The target is a protein containing an RNA polymerase alpha subunit C-terminal domain, from an unclassified Sporosarcina. Its sequence, possibly just one domain, is: MTNHTIIRFDKEKYLQEPIEMLELSVRLTKILKKNDIHTLEDLITKDTFELEGTGPVFRKELEEVIYEIKLEVNK

The site spans helices and loops, where the target's F9, Y14 and M21 lie among charged residues such as K13, E17, E23 and E68.

The binder is a nanobody, numbered sequentially along its chain, and starts as: QVQLVESGGGLVQAGGSLRLSCAASGFSVEVWRMEWYRQAPGKEREGVAVLEPDGHGTRYADSVKGRFTISRDNAKNTVYLQMNSLKPEDTAVYYCNVRTPLSRLSGSGYWGQGTQVTVSA

Co-folded model of the target and the binder:
Amino acid sequence: MTNHTIIRFDKEKYLQEPIEMLELSVRLTKILKKNDIHTLEDLITKDTFELEGTGPVFRKELEEVIYEIKLEVNK
Amino acid sequence: QVQLVESGGGLVQAGGSLRLSCAASGFSVEVWRMEWYRQAPGKEREGVAVLEPDGHGTRYADSVKGRFTISRDNAKNTVYLQMNSLKPEDTAVYYCNVRTPLSRLSGSGYWGQGTQVTVSA
């Protein structure tokens, strides 16, 4: 591990990244965008419970991705 | 829309140098792991260089260590591969790739179209 100042991960810039970086299914990505979810930050801060057009497969995909994003920013 | 576009390839004599560029759009190159791969005719694609987020660490294939350098320019959102002391065996199509731990959930990351590097004896 190196100096914090030199190597610290910029979580704010990471959270501003587009959801396209997650490589979710095309349909799920469109559903998220229709609900004003465009960034990683939107995904973890906005209510995604039972979004219109999502079923069990999409919900599981979302839960896994949200979990991974939260892990990354809390390192 | 995420896009990667490689450029800078060409024909060069052995011992020469080239700098490849990977212009990225739709994401920030400094927050994701950026990689260069290459594929020679009849061979499998192989990793060449890795640049970790925020300039935090680099790794190279043994065959290119000391000759190749990966870097980035955040203002231009561009990743580079400086290739020195080129050898005929470096002849390949070179690809830029962005990978995240999250892309393994649904895909293999994003790839550019590649740029041809040909090194003559």
């Amino acid at each position: 591990m190196t100096n914090h100042t030199i190597i610290r991960f910029d979580k704010e810039k990471y959270l501003q990244e587009p959801i396209e970086m997650l490589e979710l299914s095309v349909r799920l990505t469109k559903i998220l965008k229709k609900n004003d979810i465009h960034t990683l930050e939107d995904l973890i801060t906005k209510d995604t419970f039972e979004l219109e057009g999502t079923g069990p497969v999409f919900r599981k995909e979302l839960e896994e991705v949200i979990y991974e994003i939260k892990l990354e920013v809390n390192k | 829309q995420v896009q990667l576009v490689e450029s800078g390839g060409g024909l060069v004599q052995a011992g020469g140098s080239l700098r490849l560029s990977c212009a990225a759009s739709g994401f920030s190159v400094e927050v994701w792991r950026m990689e260069w791969y290459r594929q020679a005719p009849g061979k499998e694609r192989e990793g060449v260089a890795v640049l970790e987020p925020d300039g935090h660490g680099t790794r190279y294939a043994d065959s290119v260590k000391g000759r190749f350098t990966i870097s980035r320019d955040n203002a231009k959102n561009t990743v580079y591969l400086q290739m020195n002391s080129l050898k005929p065996e470096d002849t390949a199509v070179y690809y830029c790739n962005v990978r995240t731990p999250l892309s393994r959930l649904s895909g293999s990351g994003y790839w550019g179209q590649g740029t041809q590097v040909t090194v003559s004896a």

All structures and outcomes here are computed, so rankings describe predicted interfaces that no experiment has tested. Each nanobody mutant is made from and compared with the reference, the best design so far.

What happens with G26->T and Y110->E, where G26 in CDR1 grazes target P18, and Y110 in CDR3 lies against target E23 and hydrogen-bonds to the E20 backbone? The mutant ranks far lower and cannot be placed reliably. A glutamate may be repelled by this acidic patch, though either mutation could be responsible.

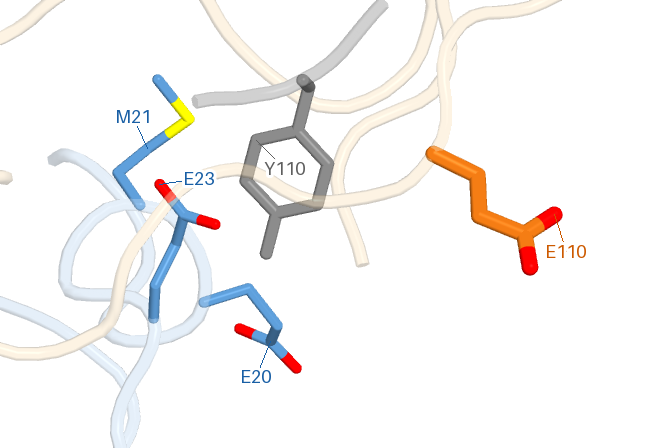
Y110->E overlaid on the earlier pose, with the old side chain gray, the new one orange, and target E20, M21 and E23 blue. Only one of the repeated predictions is pictured each time, with dashes for its possible hydrogen bonds; the discussion ignores those that don't recur across predictions.

How about V98->W and G107->R in CDR3, where V98 rests on target M21 and G107 has no steady partner? Computed binding goes down sharply, leaving no trustworthy pose. Tryptophan may be too bulky here.

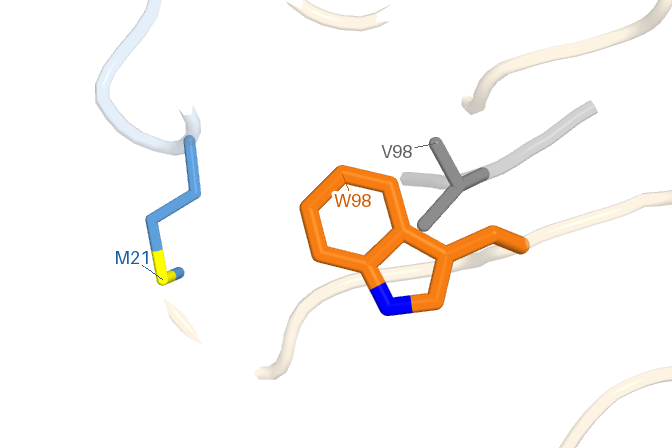
V98->W beside target M21.

What does T100->V do at a CDR3 position that only brushes target M21? It ranks worse. Valine packs against M21 while binder Y110 leaves target E23, but these shifts do not clearly explain the drop.

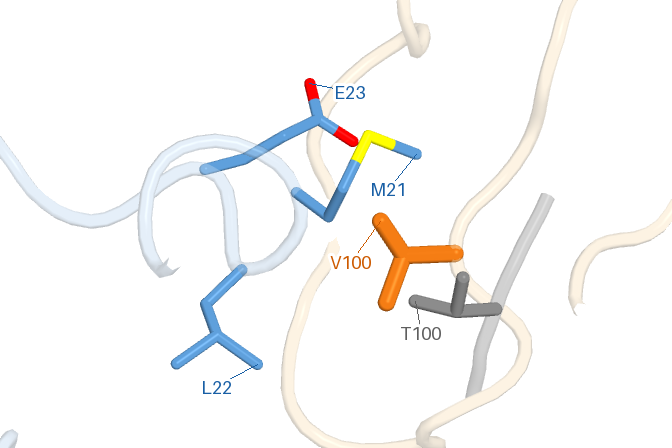
T100->V near target M21, L22 and E23.

What if Y110->N replaces the tyrosine touching target E20 and E23? Predicted binding is reduced. Asparagine holds no lasting contact, probably because it lacks the ring's reach and surface.

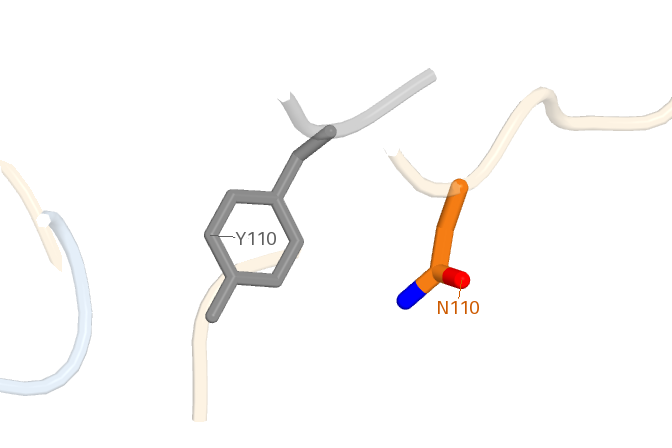
Y110->N, with the old binder overlaid on the new pose.

How do S28->T, S103->V and G109->D fare, given that S28 in CDR1 hydrogen-bonds to target E17, S103 has no regular partner, and the G109 backbone bonds to target E23? They rank far worse, with no dependable pose. Aspartate beside E23 is one plausible cause.

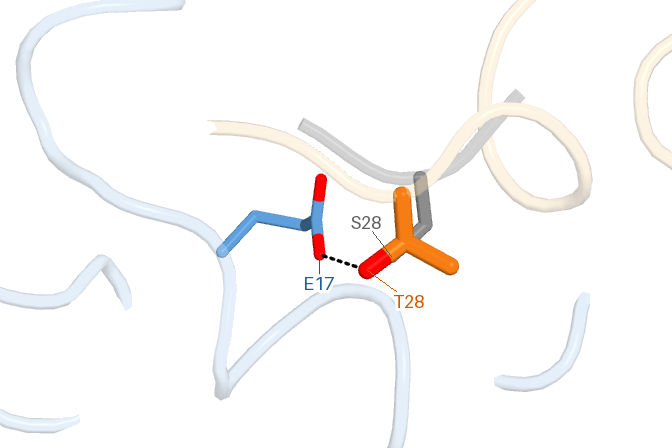
S28->T beside target E17.

What follows from S108->T and Y110->K, where S108 skims target E23 and Y110 engages target E20 and E23? Computed binding goes down. T108 still skims E23 and K110 lies against it, but the E20 backbone bond is gone. Positive charge seems a poor substitute for tyrosine.

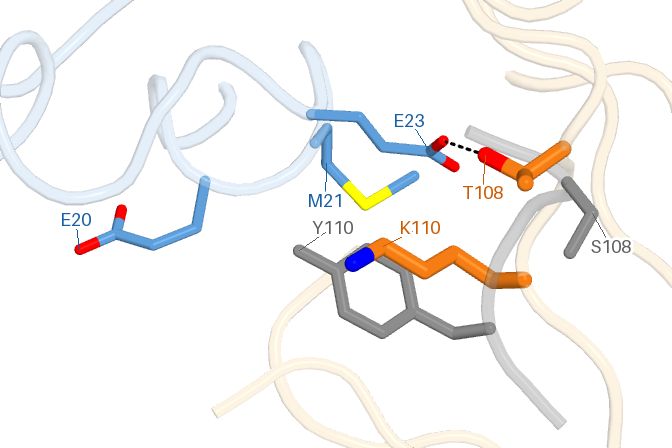
Y110->K and S108->T near target E20, M21 and E23.

What about V31->I in CDR1, where valine sits against target K13 and E17? This ranks higher and becomes the reference. Isoleucine also reaches target F9 and Y14, suggesting that its extra carbon buries more aromatic surface.

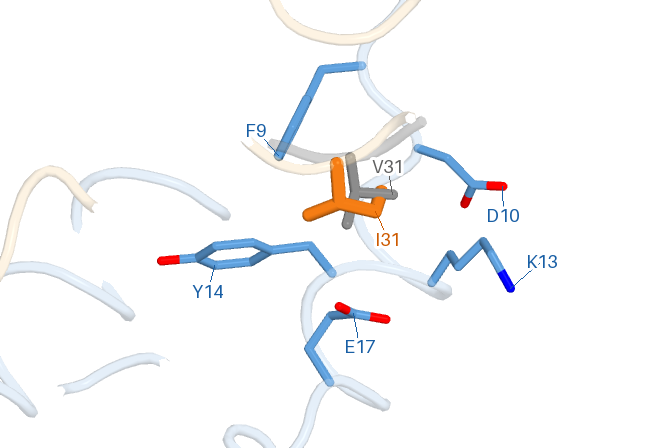
V31->I among target F9, K13, Y14 and E17.

How does Y110->S fare in place of the tyrosine contacting target E20 and E23? It is predicted to destabilize the complex greatly. Serine finds no stable partner, binder V2 leaves target M21, and binder G109 loses its bond to E23. The tyrosine probably steadies this whole edge.

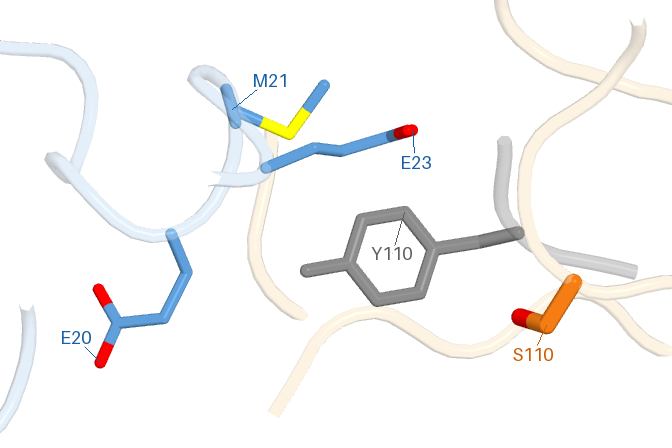
Y110->S near target E20, M21 and E23.

What comes of I31->V with D54->N, where I31 touches target F9, K13, Y14 and E17, and D54 in CDR2 rests on F9 and bonds to its backbone? The pair ranks lower. V31 and binder P53 both lose F9, and N54 only grazes target I7 and F9. Poorer coverage of that ring is the likely cost.

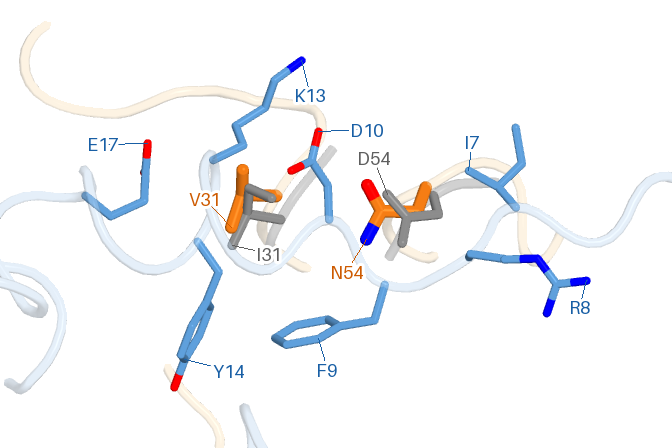
I31->V and D54->N near target I7, F9, K13 and Y14.

And E30->S with T100->S, where E30 forms a salt bridge with target K13, and T100 touches target M21 and hydrogen-bonds to E23? Predicted binding is essentially unchanged, so the reference stays. S30 hardly reaches K13, S100 bonds to E23 through its backbone, and binder R104 gains a salt bridge with target E64, perhaps offsetting the lost one.

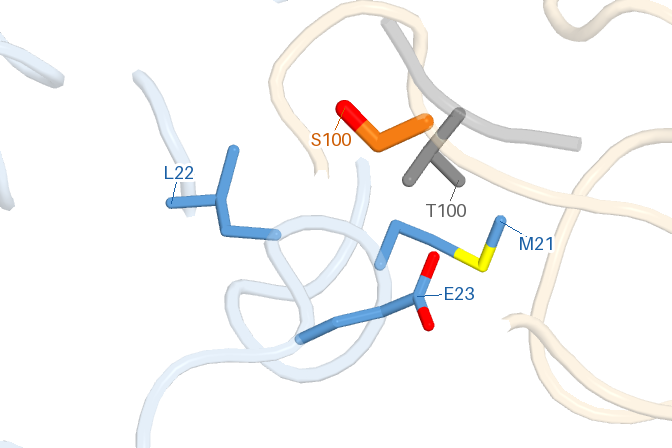
T100->S near target M21, L22 and E23.

What results from I31->M, T100->S and L105->V, with I31 against target F9, K13, Y14 and E17, T100 against target M21 and E23, and L105 lacking a steady contact? Computed binding goes up, and all three are carried forward. M31 adds target D10, the S100 backbone and binder S108 bond to E23, and V105 stays unengaged. Flexible methionine may fit its patch better, but its share of the gain is unknown.

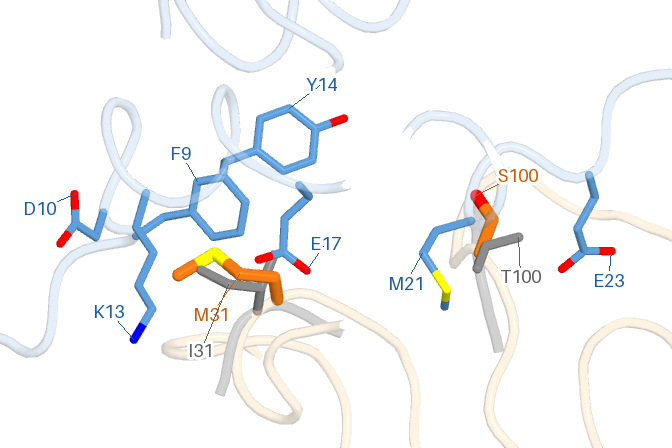
I31->M and T100->S near target F9, D10, Y14 and E23.

What if E30->V and R99->H replace the salt-bridge partner of target K13 and an arginine that brushes target E23? The mutant ranks far lower. V30 touches K13 without pairing charges, H99 has no steady contact, and binder M31 and S103 lose target D10 and E23, respectively. Losing this bridge was tolerated earlier, so removing arginine near an acidic surface may matter too.

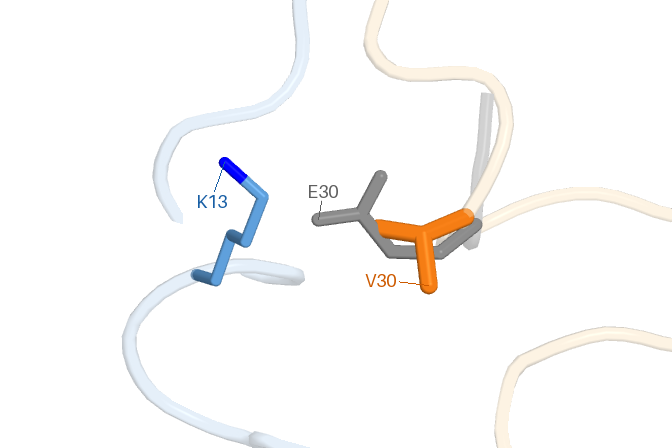
E30->V beside target K13.

How do S28->T and M31->V compare, when S28 bonds to target E17 and M31 spans target F9, D10, K13, Y14 and E17? Predicted binding is reduced. Threonine keeps the E17 bonds, but valine misses F9 and D10, and binder E30 sits near the like-charged D10. Shortening residue 31 looks the likelier cause.

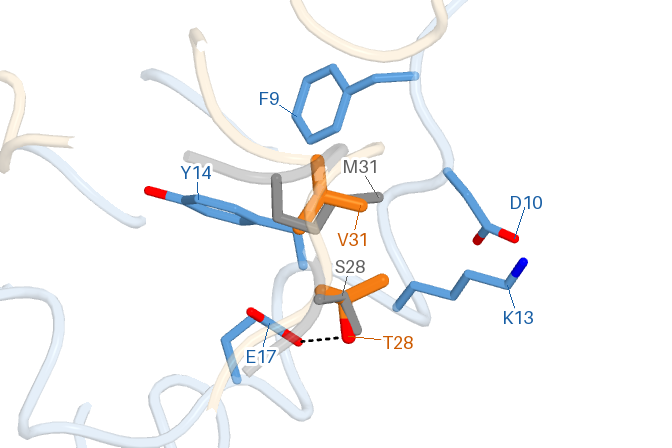
M31->V and S28->T near target F9, D10 and E17.

What about F27->W, V98->L and S100->P, where F27 and V98 both lean on target M21 and the S100 backbone bonds to target E23? Computed binding falls steeply, and the pose is uncertain. Larger side chains may crowd M21, while proline restricts the loop and cannot donate a backbone hydrogen bond.

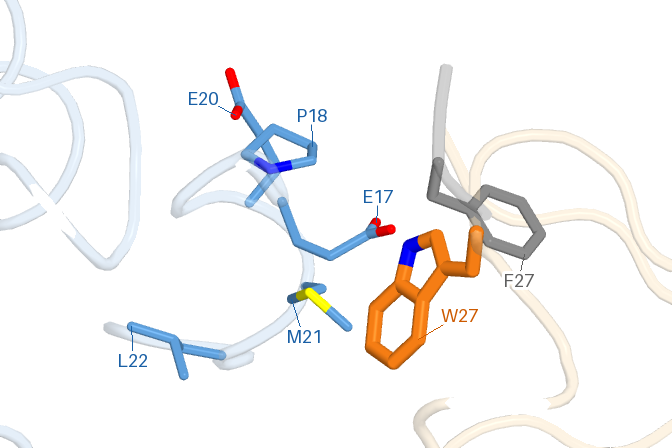
F27->W near target P18 and M21.

And F27->W with S28->N and S100->T, at residues contacting target M21, E17 and E23, respectively? This ranks far worse. W27 adds target P18, N28 keeps the E17 bonds and T100 rests on E23, but binder Y110 loses M21 and binder S103 loses its E23 bond. The larger ring may disturb the packing around M21.

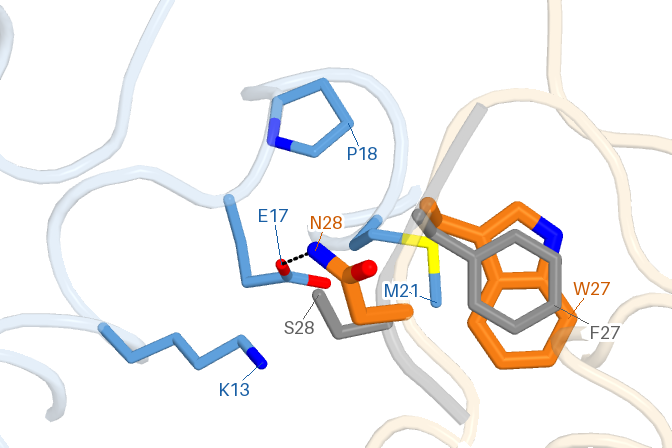
S28->N and F27->W near target E17, P18 and M21.

What do S28->W and D54->G do, with S28 bonded to target E17 and D54 now resting on target I7? They are predicted to destabilize the complex markedly. W28 covers target K13 and E17 but keeps only the backbone bond, binder E30 stops packing against K13, and G54 scarcely meets I7. Crowding at K13 or a looser CDR2 could be responsible.

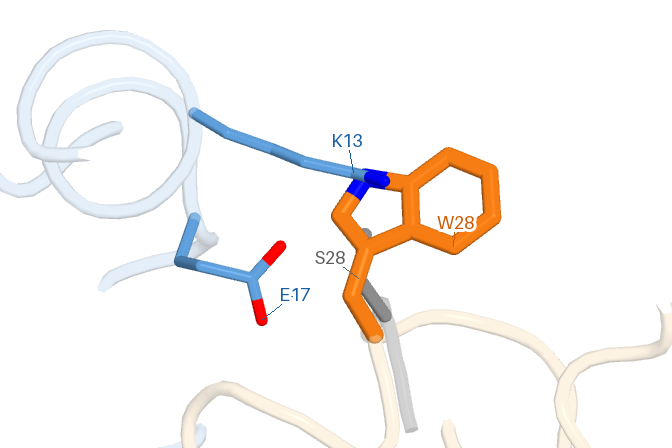
S28->W beside target K13 and E17.

What happens with S28->K and S103->A, whose serines hydrogen-bond to target E17 and E23, respectively? Predicted binding is improved, making this the reference. K28 keeps the backbone bond and lies along E17, where positive charge should be welcome. In CDR3, binder S100 and S108 lose their E23 bonds, the backbones of A103 and R104 bond to target E68, and R104 packs against target E64 and E68. Either loop could account for the gain.

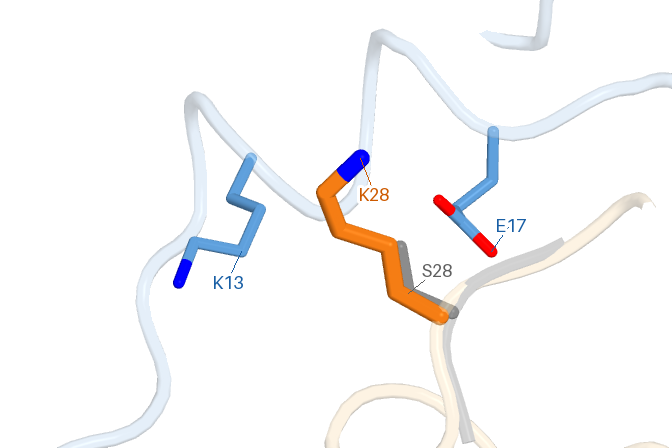
S28->K beside target K13 and E17.

How about M31->V and V105->F, where M31 covers target F9, K13, Y14 and E17, and V105 now touches target L22 and E23? The mutant ranks lower. F105 reaches target L24, E61, E64 and V65, but the backbone bonds to target E68 vanish, and binder V31 and P53 lose F9. Those losses apparently outweigh the new packing.

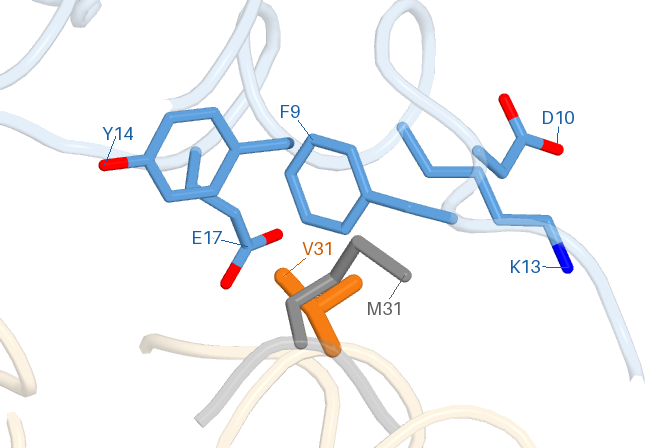
M31->V among target F9, K13, Y14 and E17.

What comes of S100->K and Y110->T, where S100 grazes target M21, and Y110 rests on M21 and bonds to the target E20 backbone? Computed binding goes down sharply. K100 engages target L22 and E23 and forms a salt bridge with E68, yet T110 has no steady contact, and binder A103 and R104 lose their E68 bonds. The new bridge seems unable to repay those losses.

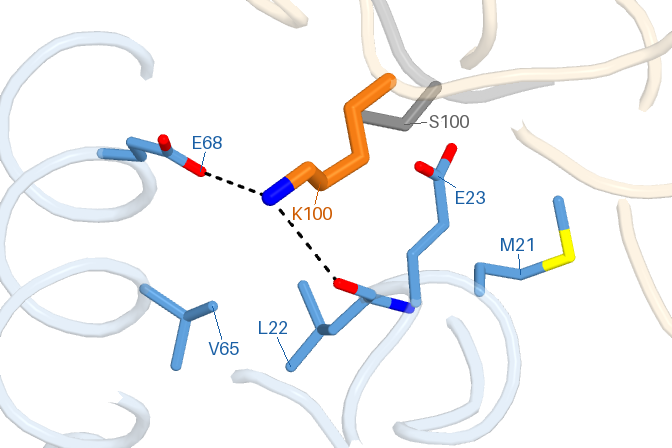
S100->K near target L22, E23 and E68.

The best design carries S28->K, V31->M, T100->S, S103->A and L105->V. It ranks far higher than the start and has a confidently predicted interface: QVQLVESGGGLVQAGGSLRLSCAASGFKVEMWRMEWYRQAPGKEREGVAVLEPDGHGTRYADSVKGRFTISRDNAKNTVYLQMNSLKPEDTAVYYCNVRSPLARVSGSGYWGQGTQVTVSA

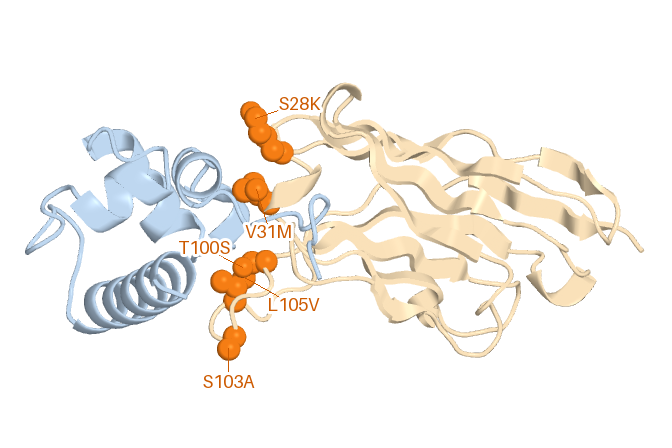
The final complex, with the target pale blue, the binder pale orange and the changed side chains as orange spheres.

What does this target want from a binder? The predictions favor snug hydrophobic packing around target M21, supplied by binder V2, F27, W32, V98 and Y110. Tyrosine at 110 also bonds to the target E20 backbone, and every mutant replacing it ranks lower. Binder position 31 does best with a nonpolar side chain larger than valine, such as isoleucine or methionine, that joins binder P53 on target F9.

Around that core, the favored design sets binder K28 and W32 against target E17, binder E30 against target K13, and binder R104 against target E64, with CDR3 backbone bonds to target E23 and E68. The predictions disfavor tryptophan at binder positions 27, 28 and 98, and acidic residues at 109 and 110, although that evidence comes only from combined mutations. Added contacts tend not to help when the packing on target F9 or M21 is lost in exchange.